# Fitting a minibinder to a DUF5615 protein

An arginine stands out at this binding site, meeting both acidic and aromatic side chains of an 87-residue minibinder. It belongs to the target, a DUF5615 domain-containing protein from Hyphomicrobiales, and lies near a helix rich in glycine and alanine. All structures and binding outcomes here are computed predictions, not measurements.

Target sequence: MNLDFLIDECLHRRLVDLAAARGHLAEHVVRLGLAGTPDGLIAGAAVGRGAVLVTNNRRDFRRIYARLPRHPGLAVIVPNGPLALQARLFEGLMIHLEDHAPADCLVEIDAAGAVTLEPWSAARSD

Starting binder: SIDRILEQLISSKNPKKGFAALALYFATLIEDGESKEEAEEVAKKILELAKKSDNEEVRKYGKKLYELFKKGDADALYDFFNELAKQ

Predicted structure:
Amino acid sequence: MNLDFLIDECLHRRLVDLAAARGHLAEHVVRLGLAGTPDGLIAGAAVGRGAVLVTNNRRDFRRIYARLPRHPGLAVIVPNGPLALQARLFEGLMIHLEDHAPADCLVEIDAAGAVTLEPWSAARSD
Amino acid sequence: SIDRILEQLISSKNPKKGFAALALYFATLIEDGESKEEAEEVAKKILELAKKSDNEEVRKYGKKLYELFKKGDADALYDFFNELAKQ
């Protein structure tokens, strides 16, 4: 399955290359001129592109996505870390999402590489 | 800065994507209760940039975005976002 990713500025731009190597489309917010912009603009760009937003910032984006009736998915790489860690976790995230559609879900991958995929509830905030 | 990003979003080959992002931005800004003065200045700047466009869709979206912002109804802005994102 071909996926489309928008990679947030907190994550390394080289993750675009990893997505491409697996046959996916990806862009980094810096390449789109969105670096340093408010989270609502970044989320809007991701949804408008049909892209899964990949970020390290769960709290701010979770609140925005909770208001959306439909979206391509929000994917969170939970731990902070260097490129090597980001690459390993992003690879595991992509492998999981190739078999489990991320649309309308919060997807998280932890430091151990465990992936969770949780559908949104419109009544939940936070 | 935000000015350069606004110009990029409005001048994209697909203005629907740009205005969808702007609609969501204003919806979340109003919902969070952010400063009305700064938000107004951004909204006016978008309208002025859209008015100068040769693209009729850009002019139409800019006018509608400003009208919805002035209403201050975040739900209407979410509706506009969803409308643009479908297309």

Each step makes one or two replacements in the running best, which at first is the starting binder.

## Step 1: E31N

E31N would impair recognition of the target. True?

Result: Not true; predicted recognition stays about steady. Binder Glu31, in helix 2, rests against target Arg67 and forms a salt bridge with it. The shorter, neutral asparagine only grazes that arginine, suggesting that the bridge is dispensable. The running best keeps Glu31.

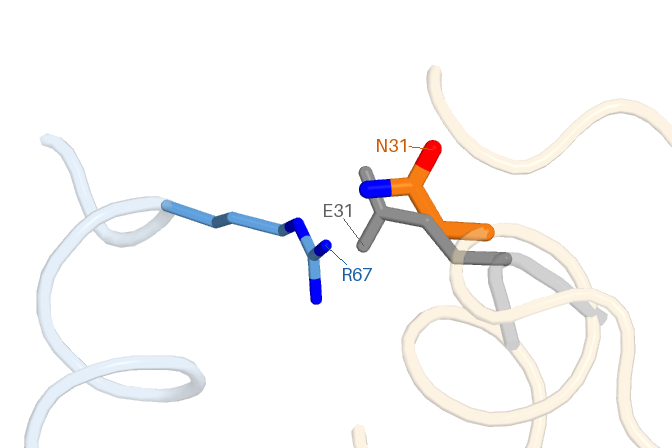
E31N beside target Arg67, with the old side chain gray, the new one orange and the target blue. Only one of the repeated predictions is pictured each time, with dashes for its possible hydrogen bonds; the text counts only contacts that most of the models share.

## Step 2: A21V

Does A21V weaken or strengthen the binder's grip?

Result: Neither; the modelled grip is essentially unchanged. Like alanine, valine at this helix 2 position lies against target Gly44. Elsewhere, the binder gains contacts with target Leu34, Gly40 and Leu41, while its Lys17 leaves target Gly48. These changes may offset each other. Ala21 stays.

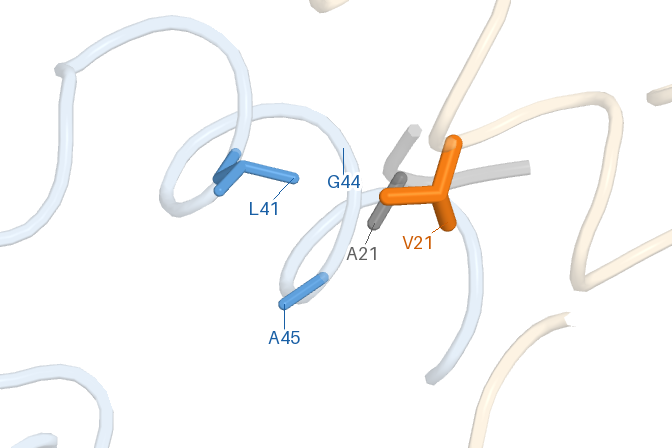
A21V with target Leu41, Gly44 and Ala45.

## Step 3: S12N and Y78F

Can I order S12N with Y78F without worrying about losing binding?

Result: Yes, binding is predicted to improve. Binder loop position 12 has no consistent target contact before or after. In helix 5, removing the hydroxyl of Tyr78 leaves a ring that still meets target Arg67 but no longer Leu68. Binder Leu9 also gains contact with target Leu41. Neither replacement can be credited alone, and both enter the running best.

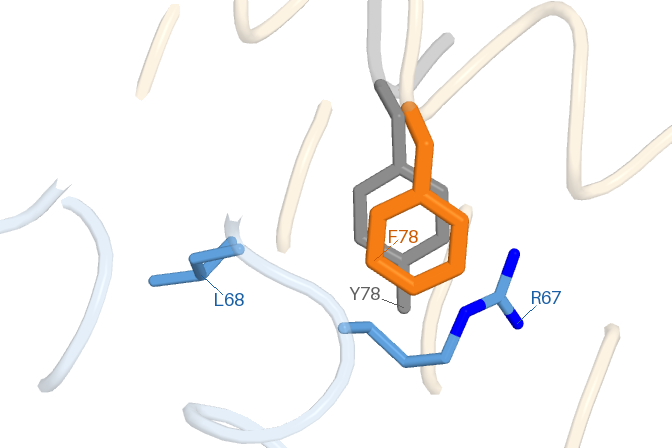
Y78F with target Arg67 and Leu68.

## Step 4: Y25W and D32V

Does the variant with Y25W and D32V represent an improvement in binding?

Result: No, a predicted regression. In helix 2, binder Tyr25 lies against target Pro38 and Leu41, while binder Asp32 pairs with target Arg63. The variant cannot be placed reliably on the target. The larger ring, the lost charge or both could be responsible, and neither replacement is kept.

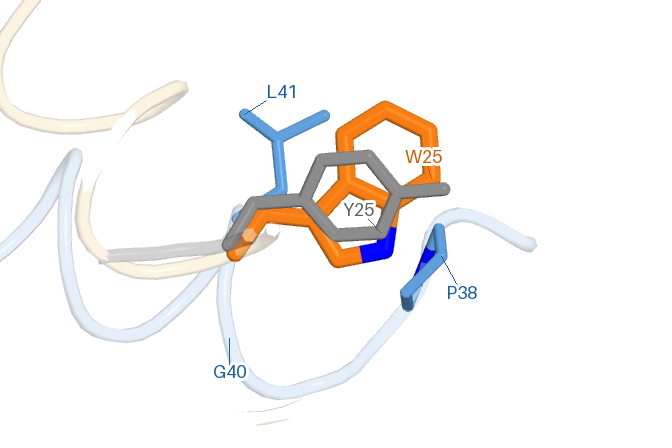
Y25W with target Pro38, Gly40 and Leu41.

## Step 5: F78L

What would you expect if F78L were applied to the binder?

Result: Expect much weaker binding. Binder Phe78 leans on target Arg67, and with leucine the complex becomes uncertain. Leucine is hydrophobic too, but lacks the flat aromatic face that may suit an arginine neighbour. Phe78 stays.

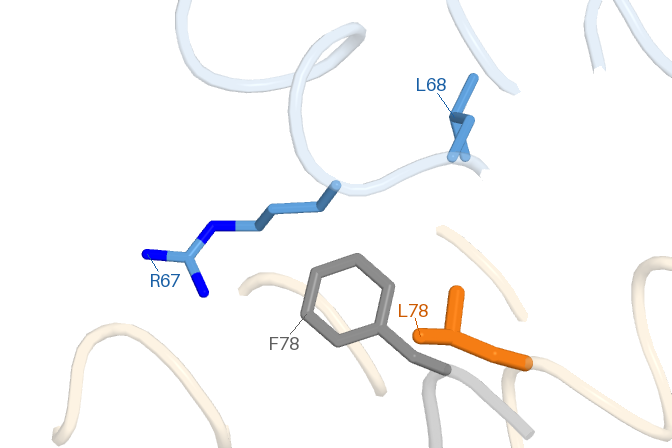
F78L with target Arg67 and Leu68.

## Step 6: Y25R

Does Y25R enhance binding to the target?

Result: No, it reduces predicted binding. Target Pro38 and Leu41 offer binder Tyr25 a nonpolar surface, which probably suits a ring better than a flexible, charged chain. No dependable arrangement emerges with arginine, and Tyr25 remains.

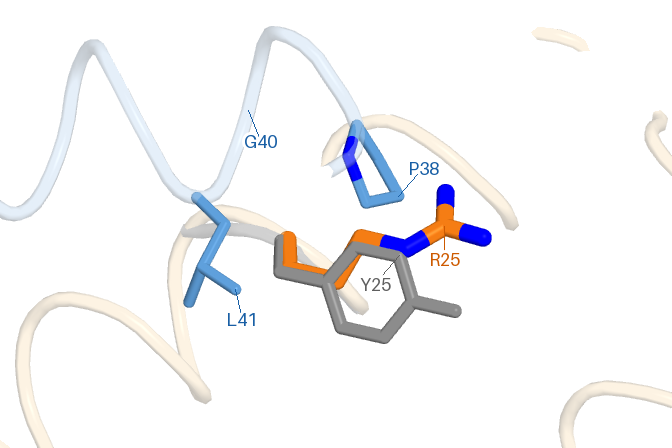
Y25R with target Pro38, Gly40 and Leu41.

## Step 7: D32N

D32N would impair recognition of the target. True?

Result: Not true; computed recognition is about the same. The salt bridge from binder Asp32 to target Arg63 gives way to a faint contact. This charge therefore seems optional, at least when a polar group of similar size takes its place. Asp32 is retained.

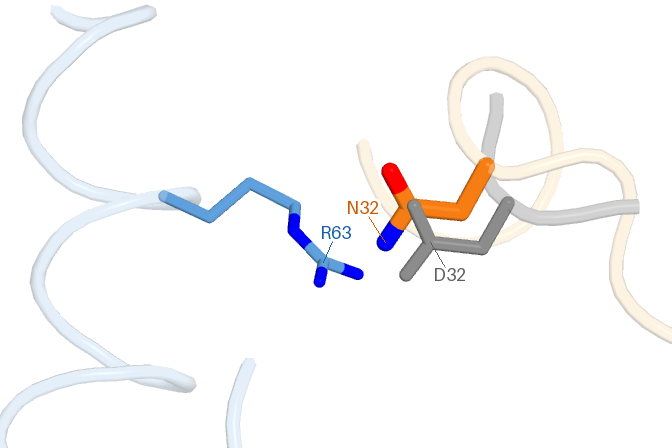
D32N with target Arg63.

## Step 8: L24F

Could you advise whether L24F weakens or strengthens the grip?

Result: It greatly weakens the predicted grip. Binder Leu24, in helix 2, nestles against Ala43 and Gly44 on one target helix and Ile64 on another. A rigid phenyl ring may be too bulky for that space, though the variant's contacts are uncertain. Leu24 stays.

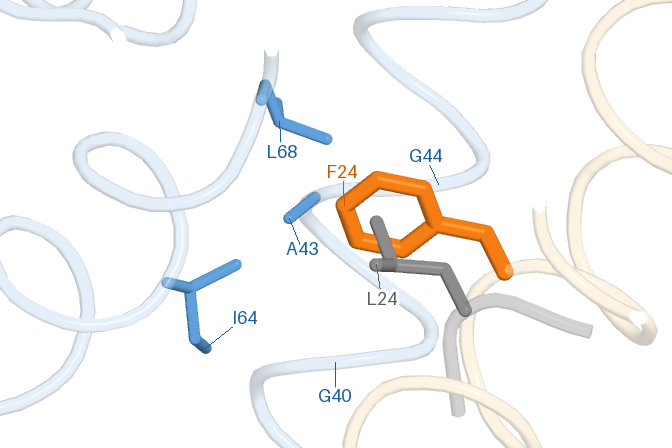
L24F with target Gly40, Ala43, Gly44, Ile64 and Leu68.

## Step 9: K17H

Can I order K17H without worrying about losing binding?

Result: No, binding is expected to drop. Binder Lys17, in helix 2, lies against target Gly48. Histidine's polar ring may fit there less easily than lysine's aliphatic stem, but there is no trustworthy placement to confirm this. Lys17 remains.

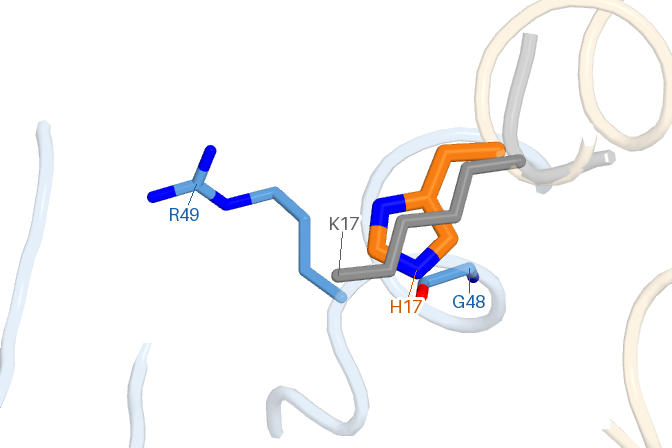
K17H with target Gly48 and Arg49.

## Step 10: L24I and F78M

Does combining L24I and F78M improve binding?

Result: No, the prediction is a regression. Isoleucine moves the branch point of the side chain facing target Ala43, Gly44 and Ile64, while methionine removes the ring beside target Arg67. Both remain hydrophobic, so shape may matter, but the complex is uncertain and their effects cannot be separated. Neither is carried forward.

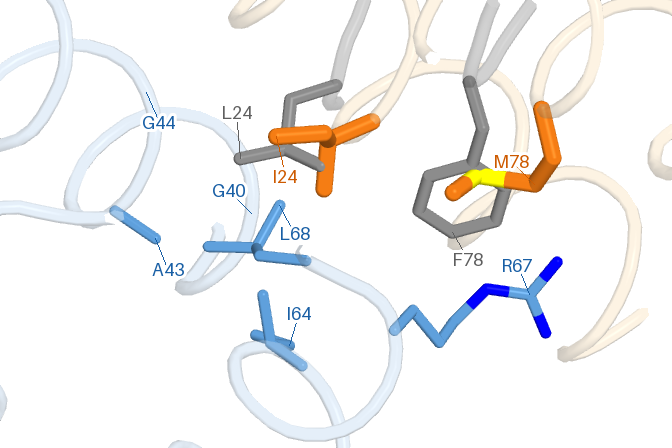
L24I and F78M with target Gly40, Ala43, Gly44, Ile64, Arg67 and Leu68.

## Step 11: I5T

What would you expect from applying I5T?

Result: Expect weaker binding. In the running best, Ile5 of helix 1 touches target Gly33 and Thr37. Threonine is smaller and more polar, so it probably offers less packing surface, although where this variant sits is unclear. Ile5 is kept.

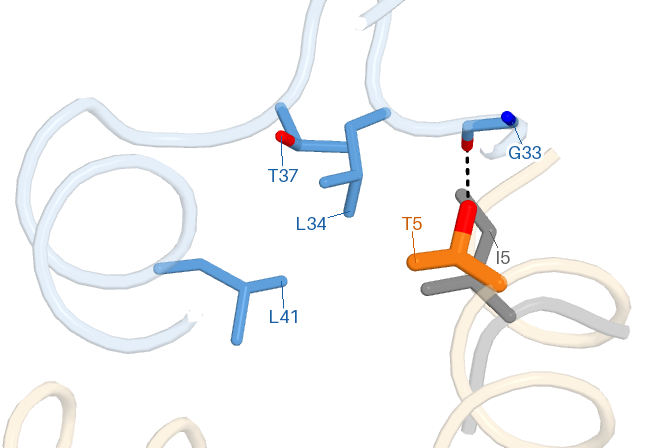
I5T with target Gly33, Leu34, Thr37 and Leu41.

## Step 12: K17V

Does K17V enhance binding to the target?

Result: No, predicted binding is essentially unaltered. Valine preserves the contact that binder Lys17 makes with target Gly48. Taken with K17H, this suggests that an aliphatic surface matters more here than positive charge. The running best keeps lysine.

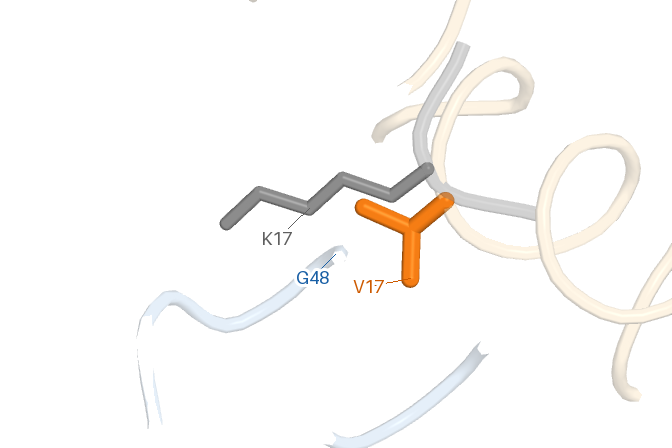
K17V with target Gly48.

## Step 13: E31R and A85G

E31R together with A85G would impair recognition. True?

Result: True, recognition is predicted to suffer. E31R puts a positive charge where the binder had a salt bridge to target Arg67. Binder Ala85 only brushes target Val47, but glycine there could loosen helix 5. Either might explain why no clear binding arrangement emerges, and both are dropped.

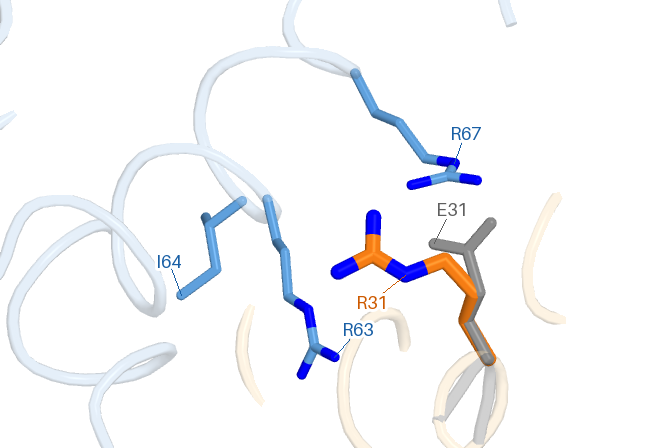
E31R with target Arg63, Ile64 and Arg67.

## Step 14: E31Q

Does E31Q weaken or strengthen the binder's grip?

Result: It weakens the modelled grip. Glutamine gives up the salt bridge and merely skims target Arg63 and Arg67, while binder Leu9 loses contact with target Leu41. Asparagine gives up the same bridge without penalty in step 1, so lost charge alone does not explain this. Glu31 stays.

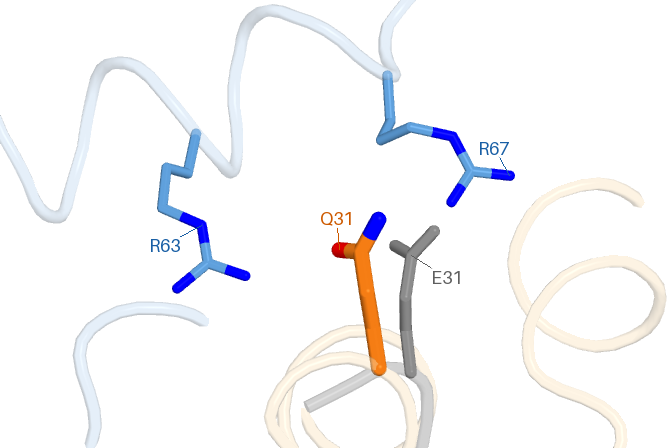
E31Q with target Arg63 and Arg67.

## Step 15: L24R

Can I order L24R without worrying about losing binding?

Result: No, predicted binding drops sharply. Binder Leu24 occupies a nonpolar space by target Ala43, Gly44 and Ile64. The variant has no reliable placement, plausibly because arginine brings both extra length and a charge that is costly to bury. Leu24 remains.

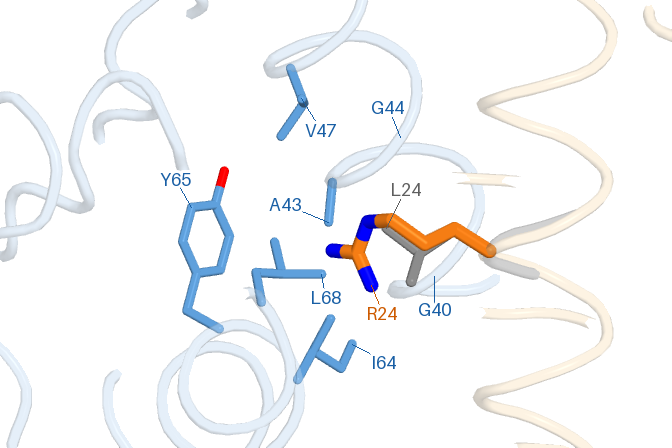
L24R laid onto the earlier design's pose, with target Gly40, Ala43, Gly44, Val47, Ile64, Tyr65 and Leu68.

## Step 16: E31K

Does the E31K variant represent an improvement in binding?

Result: No, a computed regression. Lysine cannot replace binder Glu31 in its salt bridge with target Arg67, and the complex becomes doubtful. Repulsion between like charges is a reasonable inference, consistent with step 13, though it cannot account for glutamine. Glu31 is retained.

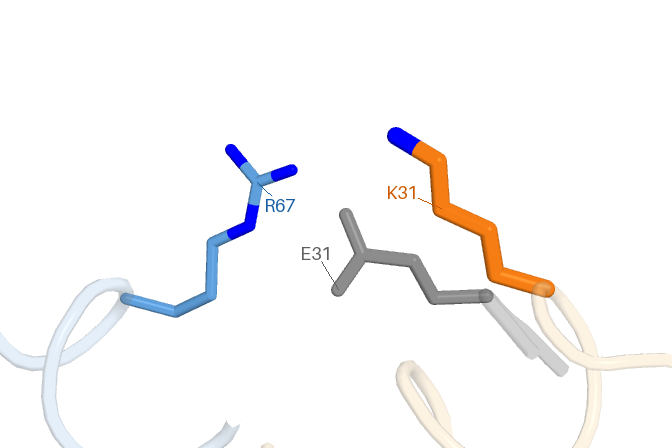
E31K with target Arg67.

## Step 17: I5P

What would you expect if I5P were applied?

Result: Expect weaker binding. Proline removes the branched side chain that meets target Gly33 and Thr37, and may also distort binder helix 1. Its own contacts are unresolved. As with threonine, lost hydrophobic packing is a possible cause. Ile5 stays.

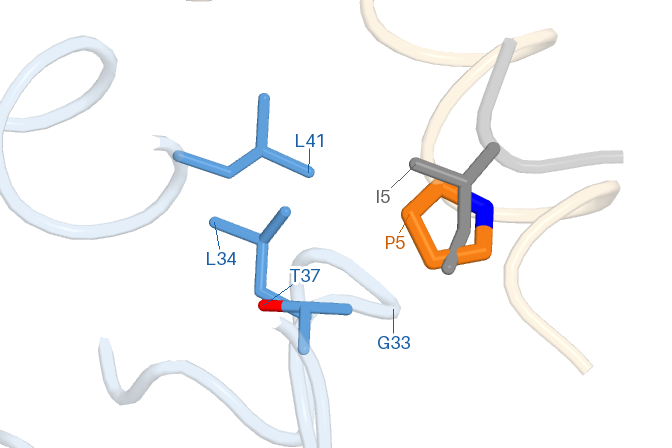
I5P with target Gly33, Leu34, Thr37 and Leu41.

## Step 18: A21G

Does A21G enhance binding to the target?

Result: Yes, it enhances predicted binding. Binder Ala21 rests on target Gly44, whereas glycine only grazes Gly44, Val47 and Gly48, and the binder shifts. Its Arg4 and Ile5 reach target Leu32, and Ile5 trades target Gly33 for Leu34. Binder Leu9 and Leu24 lose contact with target Leu41 and Ile64, respectively.

The gain may come from this repositioning. Simple crowding is a poor explanation, since the larger valine is tolerated in step 2. Gly21 joins the running best.

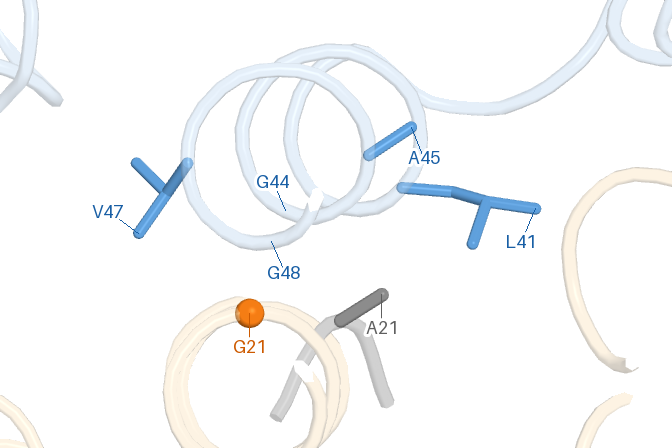
A21G with target Leu41, Gly44, Ala45, Val47 and Gly48.

## Step 19: F81Y

F81Y would impair recognition of the target. True?

Result: Not true; predicted recognition improves greatly. In binder helix 5, tyrosine keeps the ring contacts with target Val47 and Leu68 and adds a hydrogen bond to the backbone of target Arg70. The new hydroxyl probably anchors the ring to that loop.

Elsewhere, binder Leu24 regains target Ile64, and binder Thr28 meets target Gly40 and Ile64. Binder Arg4 and Leu9 leave target Leu32 and Gly48, respectively, and binder Gln8 loses a hydrogen bond to target Arg49. Tyr81 is carried forward.

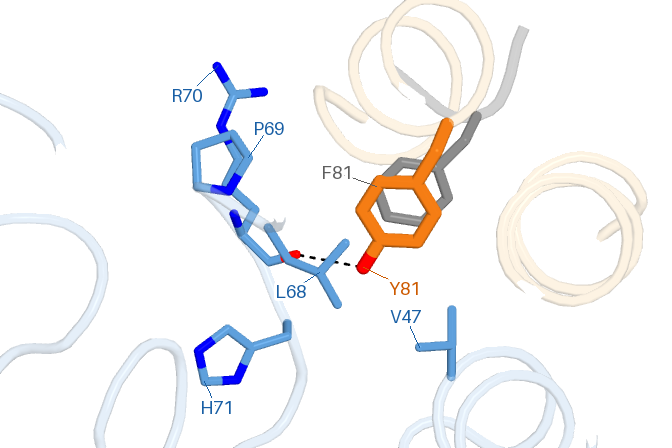
F81Y with target Val47, Leu68, Pro69, Arg70 and His71.

## The final design

The overall best carries S12N, A21G, Y78F and F81Y. It is predicted to bind far better than the starting binder, and its interface is modelled with confidence.

Final binder: SIDRILEQLISNKNPKKGFAGLALYFATLIEDGESKEEAEEVAKKILELAKKSDNEEVRKYGKKLYELFKKGDADALFDFYNELAKQ

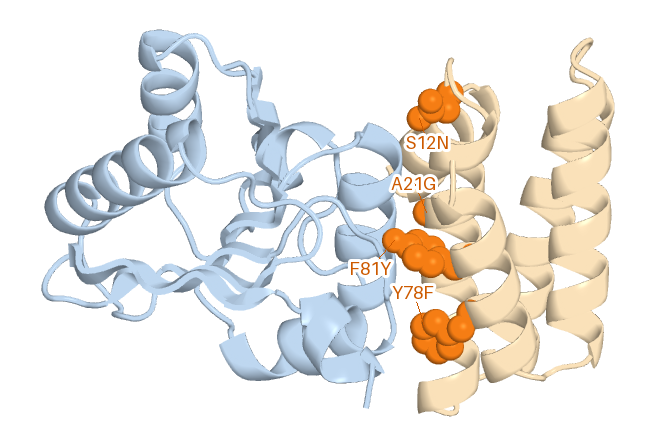
The final complex, with the target pale blue, the binder pale orange and side chains that differ from the start as orange spheres.

## What this target wants from a binder

The predictions favor a closely fitted hydrophobic centre with aromatic rings around it. Binder position 24 is best served by leucine, which ends up against target Ala43, Ile64 and Leu68. Position 78 favors an aromatic ring by target Arg67, and position 25 a tyrosine by target Leu41. At position 81, tyrosine both covers target Val47 and Leu68 and reaches the backbone of Arg70.

Nearby on the binder, the predictions favor isoleucine at 5, an aliphatic surface at 17 and glycine at 21. Binder Asn12 finally hydrogen-bonds to the backbone of target Gly48, though its contribution is never isolated. Binder Glu31, Asp32 and Asp75 supply negative charge opposite target Arg63 and Arg67. Asparagine is tolerated at either 31 or 32, and position 75 is untested.

Above all, the predictions advise against phenylalanine or arginine at binder position 24 and leucine at 78. They also disfavor threonine or proline at 5, histidine at 17, arginine at 25, and glutamine or a positive charge at 31.